Substitutions in a minibinder against a bacterial lipoprotein

Target, a bacterial lipoprotein: MRVISFLTLPLVLAACSPSSPPAGDALFSTLSDLCGQAFEGRVVSDDPRDADWASEILTLHVRECTPGQLRMPMHVGDNRSRTFVLSRVAGGLEFKHEHRHEDGIEDVLSQYGGTTVATPTESHAEFPADQFTRVLFDREGIAVSMQNVWSITLTDTTFTYALDRPGRHFEAEFDLTEPVDAPPPPWGAG

Starting minibinder: MEYFKNPKTEEEQLKALEEFKKKDPEGYKKFFERVREFFRELKKNKGYSEEYVKKFAKDFEKEYGLDFEYAVKLLLFLFKLVKSSIY

This is the structural model for those sequences.
């Protein structure tokens, strides 16, 4: 009278379906995949205020990468003062500019940028100046720049950095198809 | 009518360049390339040189119909204008 067969069900690990990817995840991940590589760029806008930068070859180096932050020095010719700092944050991305002098001391005009308000796409993110940045720019006598919106645009072949405000447009474009040798480190990275 | 007639203020000079771009986009593109060259040569010489500014002023006189004194003033204006970092 009755044998109970033990059916061993395989242990199915319930993979929790992840919620929707964090805002800006695709754009951040694409840049993160470039880690270690450097690219040349040029100013492609034509505002005469930018003629000095427009005379230079620019270099973008996707230099230091963690799951939550990319540090990407952007050299203007031999000037190695600038690092783009892109971070994952709640609700999107944060984009900041770190500036250091040749001796490694941080500039007063440093750590400015903003956090996305409009949801980033896989190819485009906009960073209106945040409260910290607006206070800094007002204090340092460049109050017109409180209206700045920085942007990153990413295609299969280009990385584009732009700055926009009423009456002002700056744009630099980097060629992702022809990586260059890694440049010297940014000032203060030593 | 002349884009490069001696403007009195920085704002007037920027507006004159904007009008130049609107009226002659191809000419403005060539002008901006000459400005890039001016700054590139400035850096190669590690700064300002009177000989260098005069050379470019003569080129600008020929290409854009500027008198020589105005061409020098325009180049010095552009040099002053770009001293700031981009913010």
């Amino acid at each position: 009278m009755r044998v109970i067969s033990f059916l061993t069900l395989p242990l199915v690990l319930a993979a929790c379906s992840p919620s929707s990817p964090p805002a800006g995840d695709a754009l951040f991940s694409t840049l993160s995949d470039l880690c270690g590589q450097a690219f040349e760029g040029r100013v492609v806008s034509d505002d005469p205020r930018d003629a000095d930068w427009a005379s230079e070859i620019l270099t973008l180096h996707v230099r230091e990468c963690t799951p939550g932050q990319l540090r990407m020095p952007m050299h203007v010719g031999d000037n190695r003062s600038r690092t783009f700092v892109l971070s994952r944050v709640a609700g999107g991305l944060e984009f900041k500019h770190e500036h250091r002098h040749e001796d490694g001391i941080e500039d007063v005009l440093s750590q400015y940028g903003g956090t996305t308000v409009a949801t980033p796409t896989e190819s485009h993110a906009e960073f209106p100046a945040d409260q910290f940045t607006r206070v800094l720019f007002d204090r340092e006598g460049i109050a017109v720049s409180m209206q700045n919106v920085w942007s990153i645009t990413l295609t299969d072949t280009t990385f584009t950095y732009a700055l926009d405000r009423p009456g002002r447009h700056f744009e630099a474009e980097f060629d992702l198809t022809e990586p260059v040798d890694a440049p010297p480190p940014p000032w203060g990275a030593g | 009518m002349e884009y490069f007639k001696n403007p009195k203020t920085e704002e007037e000079q920027l507006k004159a360049l904007e009008e130049f771009k609107k009226k002659d986009p191809e000419g403005y593109k060539k002008f901006f390339e000459r400005v890039r060259e001016f700054f590139r040569e400035l850096k190669k010489n590690k700064g300002y040189s009177e000989e260098y500014v005069k050379k470019f002023a003569k080129d600008f006189e020929k290409e854009y119909g500027l008198d020589f004194e105005y061409a020098v003033k325009l180049l010095l204006f552009l040099f002053k204008l770009v001293k700031s970092s981009i913010y």

All structures, and the effects of all substitutions, were predicted computationally rather than measured.

1. Y28A/L81V shortened two binder side chains. Y28, in helix 2, had rested against target D46 and hydrogen-bonded to its backbone, while L81, in helix 4, had touched target P48 and R49. Predicted binding deteriorated sharply, and the starting design remained the parent sequence. The variant could not be placed reliably on the target, possibly because alanine lacks both the ring and the hydroxyl of tyrosine.

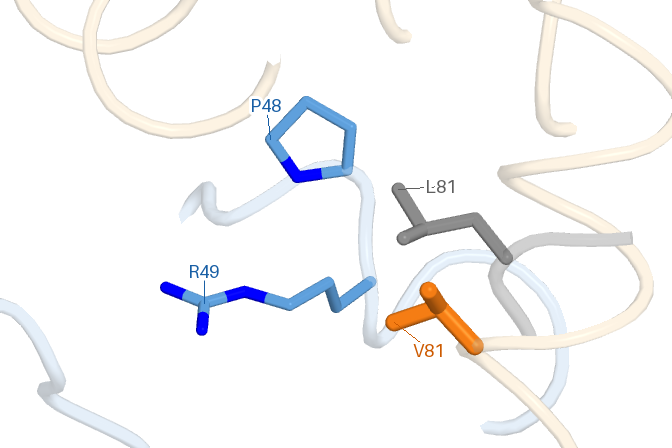
L81V beside target P48 and R49, with the old side chain in gray, the new in orange and target residues in blue. The close-ups each come from a single predicted structure, whose polar contacts are dashed; the text counts only contacts that most of the models share.

2. L81V/I86N/Y87P paired the same helix 4 substitution with changes in the binder's C-terminal tail. I86 had contacted target D50, W53 and F170; Y87 had contacted target L109, Y112, F137 and I142, its backbone bonding to S145 and R165. This variant was predicted to bind far better and became the parent sequence. V81 still touched target R49, N86 hydrogen-bonded to target R82 and Y112, and binder S85 gained a bond to target D50. P87 took over the contacts with target W53 and F170, its backbone bonding to Y161. A rigid, nonpolar ring against aromatic residues, with polar bonds alongside, plausibly explained the gain, although no substitution was isolated.

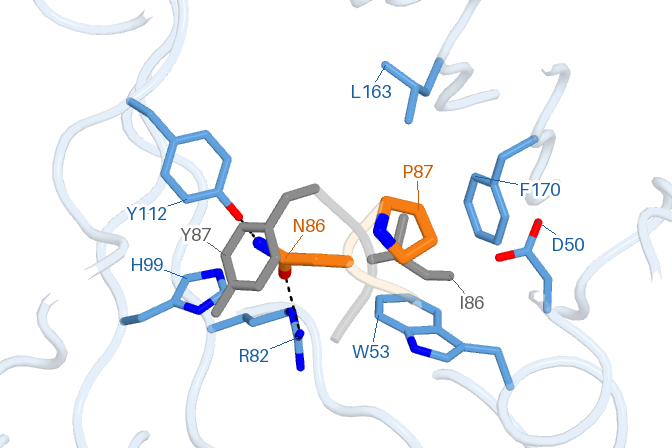
Y87P and I86N near target W53, R82, Y112 and F170, with the old binder superimposed on the new pose.

3. L17I/Y28R/F32L altered binder L17, which lay against target P48 from helix 1, together with Y28 at target D46 and F32, which covered target D46, A51 and A54 from helix 2. The change greatly decreased computed affinity. No dependable binding mode emerged, perhaps because two aromatic rings around target D46 were removed at once.

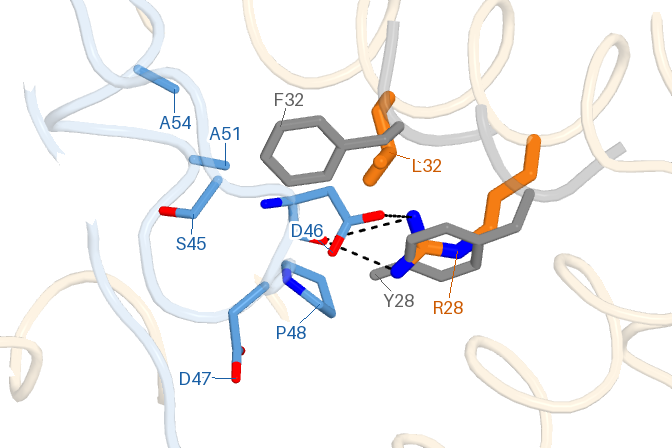
F32L and Y28R with target D46, P48, A51 and A54.

4. F32Y/N86A added a hydroxyl to the binder ring facing target A51 and A54 and removed the amide bonded to target R82 and Y112. Modelled engagement of the target waned markedly. Y32 kept its packing and hydrogen-bonded to the backbone of target D47, but A86 only grazed target R82, and binder S85 lost its bond to target D50. The tail's losses may have outweighed the new bond, or the hydroxyl may itself have been unfavorable.

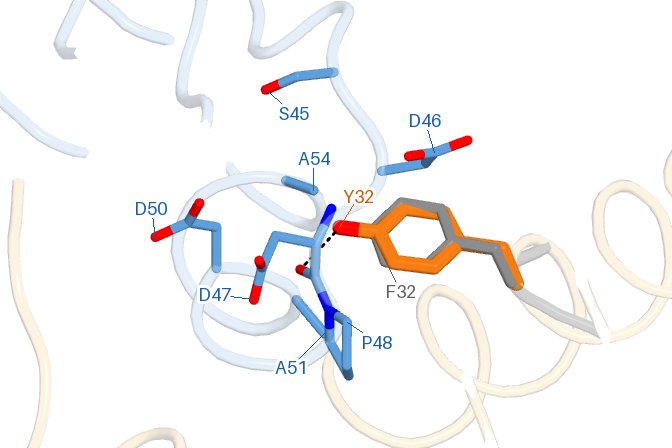
F32Y among target D46, D47, A51 and A54.

5. F32Y/F39Y added hydroxyls to binder F32 and to F39, which had touched target A51 and D52 farther along helix 2. Against the parent sequence, it lost heavily on predicted binding. Y32 again bonded to the backbone of target D47, and Y39 kept the same neighbors. However, binder K21, S85 and P87 lost interactions with target D46, D50 and W53, respectively, suggesting that accommodating the hydroxyls disturbed the wider fit.

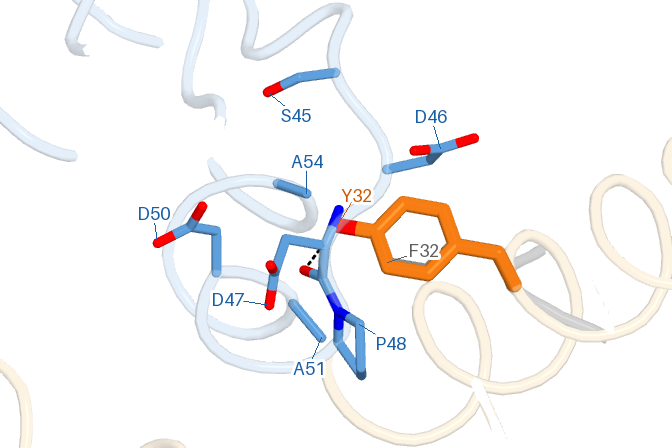
F32Y beside target D46, D47, P48, A51 and A54.

6. K21P/K43W replaced two binder lysines that formed salt bridges, K21 with target D46 and K43 with target D52 and E56. Expected affinity fell steeply, and the complex had no well-defined arrangement. Losing positive charges opposite acidic residues was a likely cause, and proline may also have disrupted helix 1.

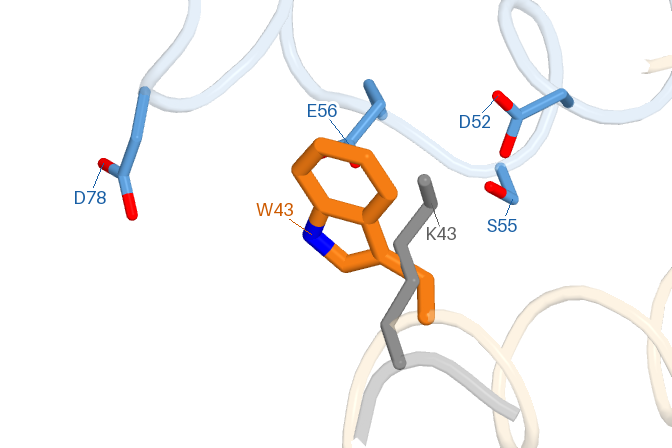
K43W near target D52, S55 and E56, with the variant superimposed on the earlier pose.

7. R36K/L75F/P87F changed binder R36, which touched target A54 and S55; L75, which had no persistent target contact; and P87, which sat against target W53 and F170. Binding was predicted to deteriorate. K36 kept the same partners and F75 gained none. F87 lay instead against target H99, L109, Y112 and I142, and binder S85 lost its bond to target D50. Displacement of the tail seemed the likeliest cause.

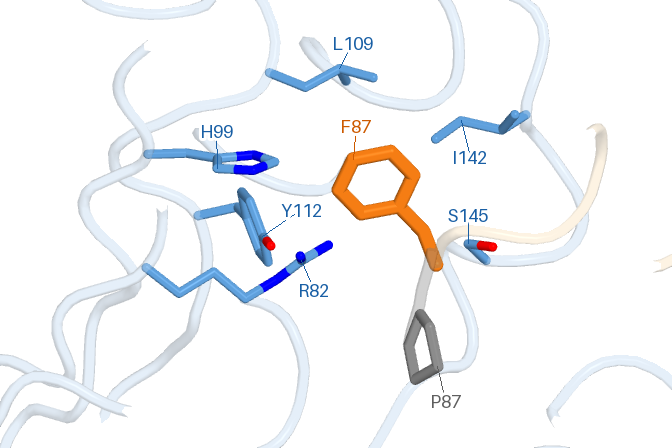
P87F near target H99, L109, Y112 and I142, with the old binder overlaid on the new pose.

8. L14Y/Y28N enlarged binder L14, which touched target R49 from helix 1, and shortened Y28 at target D46. This variant was predicted to bind far worse than the parent sequence, and its position on the target was uncertain. Asparagine can form hydrogen bonds, but was probably too short to reproduce the reach and packing of tyrosine.

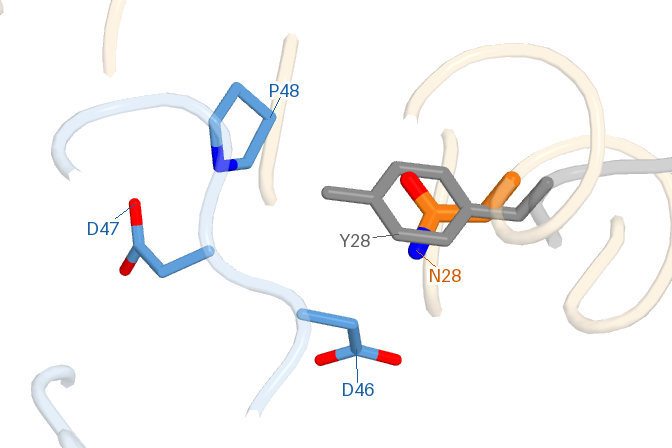
Y28N with target D46, D47 and P48.

9. F32K/L78F replaced the binder ring over target D46, A51 and A54 and enlarged L78, a helix 4 residue that only brushed target P48. The change strongly decreased modelled affinity. No reliable complex was obtained, but a flexible, charged lysine would plausibly be a poor cover for two alanine methyl groups.

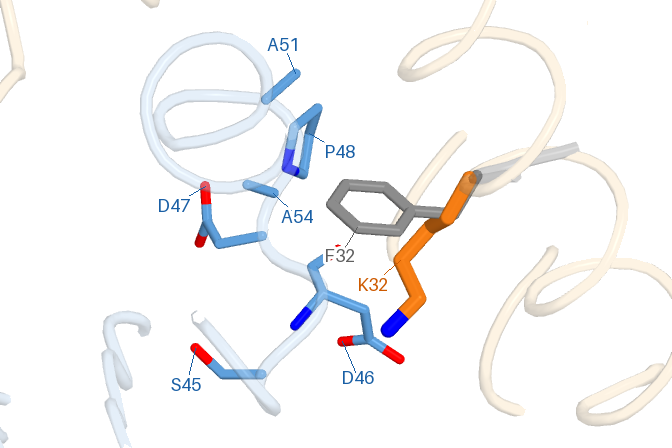
F32K near target D46, A51 and A54, with the variant overlaid on the earlier pose.

10. Y28H/F39Y exchanged the binder rings at target D46 and at target A51 and D52. Predicted engagement waned severely, leaving no trustworthy contacts to inspect. Histidine may have fallen short of the backbone of target D46, although F39Y, also present in variant 5, could have contributed.

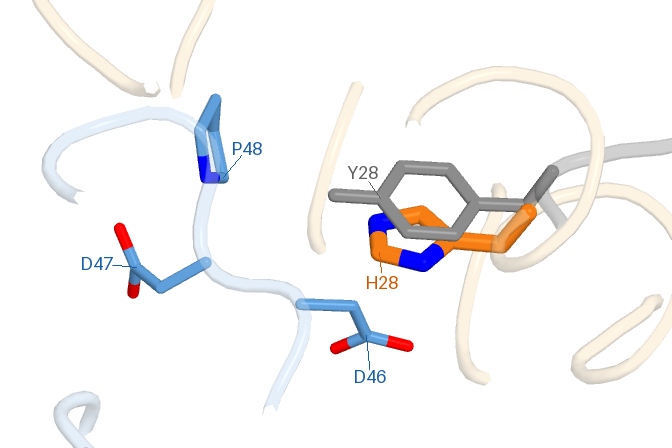
Y28H near target D46, D47 and P48, with the variant placed in the earlier pose.

11. R36K/V82A modified binder R36, at target A54 and S55, and binder V82, which touched target D52 from helix 4. It won on predicted binding and became the parent sequence. Both new residues kept those contacts, and binder R40 now lay against target S55 and hydrogen-bonded to its backbone. The same R40 contacts had appeared with R36K in variant 7, suggesting that the smaller lysine made room for this neighbor one helical turn away. The contribution of V82A could not be separated.

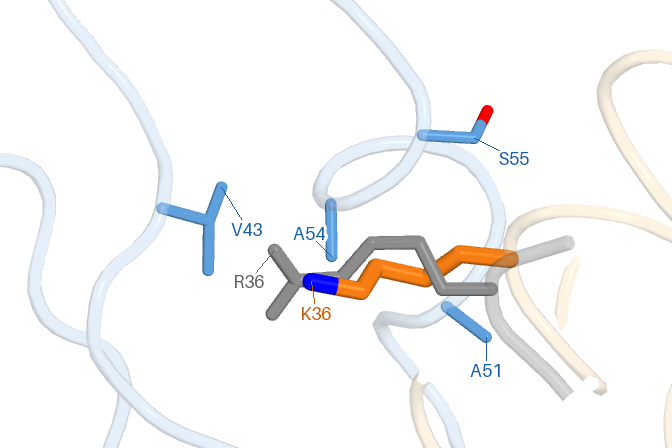
R36K with target V43, A51, A54 and S55.

12. L17M/F32I/P87V changed binder L17 at target P48, F32 at target D46, A51 and A54, and P87 at target W53 and F170. Computed affinity fell substantially. M17 retained its contact, but I32 touched only target P48, and V87 moved to target Y112, F137 and I142. Leaving both the alanine pair and the proline's aromatic site probably accounted for the decline.

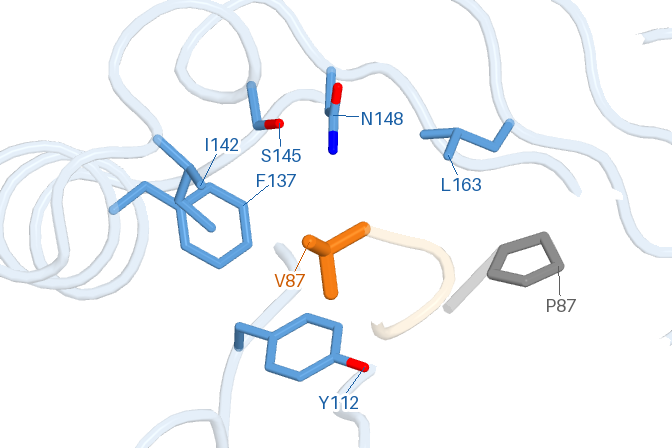
P87V near target Y112, F137 and I142, with the old binder superimposed on the new pose.

13. K21N/F39Y/V81A altered the binder's salt bridge to target D46, its ring at target A51 and D52, and its valine at target R49. Predicted binding deteriorated greatly. N21 hydrogen-bonded to target D46, while Y39 and A81 kept their partners. The lost charge pairing may have mattered, as may F39Y, which had accompanied large losses before.

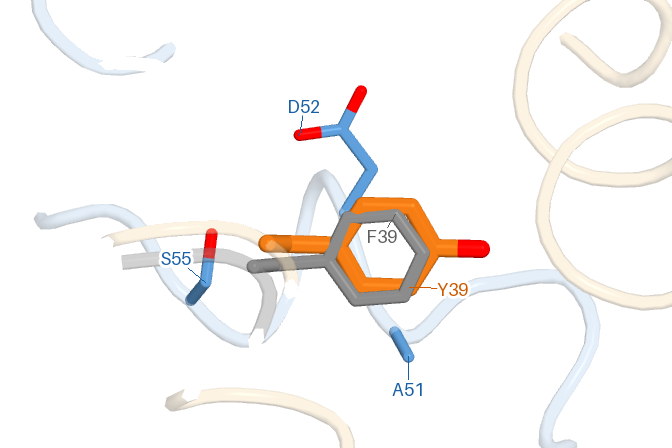
F39Y beside target A51, D52 and S55.

14. Y28F/F32I/N86D removed the binder hydroxyl bonded to target D46, the ring over target A51 and A54, and the amide bonded to target R82 and Y112. The variant was expected to bind far worse than the parent sequence. F28 still touched target D46 but could not hydrogen-bond, and I32 again reached only target P48. D86 formed a salt bridge with target R82 but no bond to Y112. One new charge pair apparently could not offset these losses.

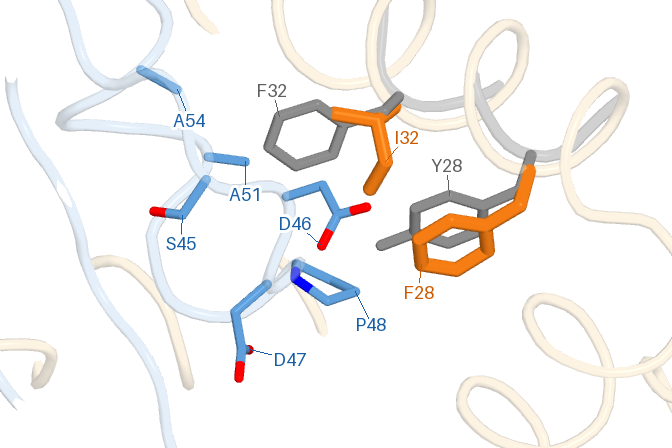
F32I and Y28F with target D46, P48, A51 and A54.

15. F32R/R40H replaced binder F32, at target D46, A51 and A54, and binder R40, which bonded to target S55 but lay near the like-charged target R42. The change decreased predicted affinity by a wide margin. R32 contacted only target D46, and H40 scarcely reached target S55. Any relief of repulsion was presumably outweighed by lost packing and hydrogen bonding.

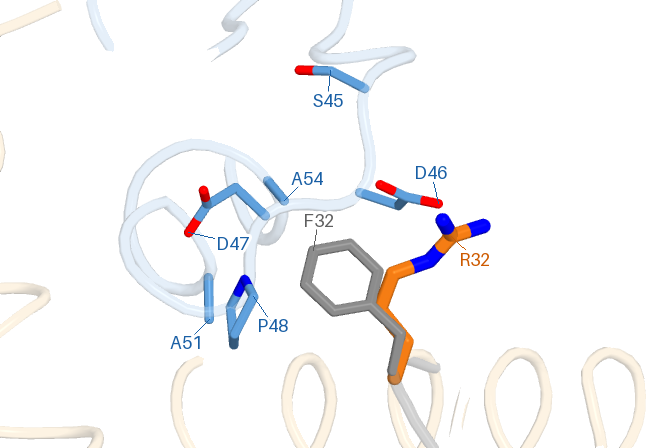
F32R beside target D46, A51 and A54.

16. K43H/P87Y changed binder K43, which formed salt bridges with target D52 and E56 and bonded to S55, and binder P87 at target W53 and F170. Modelled engagement waned. H43 made hydrogen bonds in place of the salt bridges. Y87 spread over target H99, L109, Y112, F137 and I142, but binder S85 and N86 lost their bonds to target D50, R82 and Y112. The larger ring seemingly gained its contacts at its neighbors' expense.

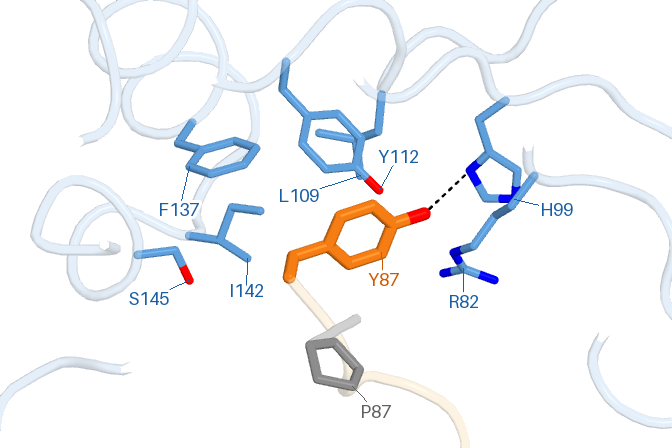
P87Y near target H99, L109, Y112, F137 and I142, with the old binder overlaid on the new pose.

17. Q13F/E18A changed two residues of binder helix 1 that had no persistent target contact. It roughly tied on predicted binding, and the parent sequence was retained. Binder S85 gained a hydrogen bond to the backbone of target R49, but neither new side chain engaged the target, which probably explained the similar result.

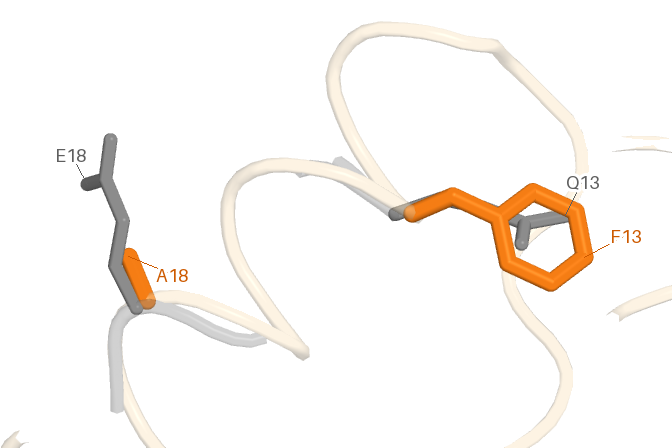
E18A and Q13F, with no target residue near enough to be drawn.

The best design was variant 11, which carried R36K/L81V/V82A/I86N/Y87P and was predicted to bind far better than the starting design, with a confidently modelled interface.

Final sequence: MEYFKNPKTEEEQLKALEEFKKKDPEGYKKFFERVKEFFRELKKNKGYSEEYVKKFAKDFEKEYGLDFEYAVKLLLFLFKVAKSSNP

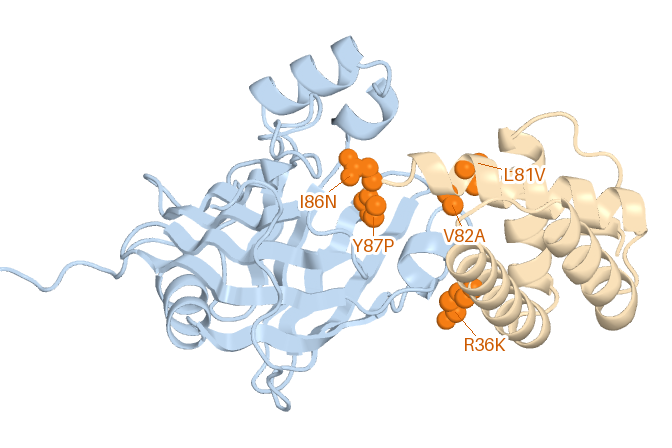
The final complex, with the target in pale blue, the binder in pale orange and side chains that differ from the start as orange spheres.

The predictions favored a binder that covered target residues D46 to E56 with aromatic rings flanked by positive charges. In the binder, this meant tyrosine at 28 to reach the backbone of target D46, phenylalanines at 32 and 39 around target A51, and lysines at 21 and 43 opposite target D46, D52 and E56. Lysine at 36 and arginine at 40 suited target S55, while aliphatic residues at 14, 17, 81 and 82 completed the packing. In the tail, the favored combination was serine at 85 and asparagine at 86 for hydrogen bonds, with proline at 87 against target W53 and F170.

The predictions disfavored replacing binder Y28, F32 or F39, even with similar rings, removing the lysines at 21 or 43, or putting valine or an aromatic residue at 87. Because every variant combined substitutions, these preferences rested on recurring patterns rather than on isolated effects.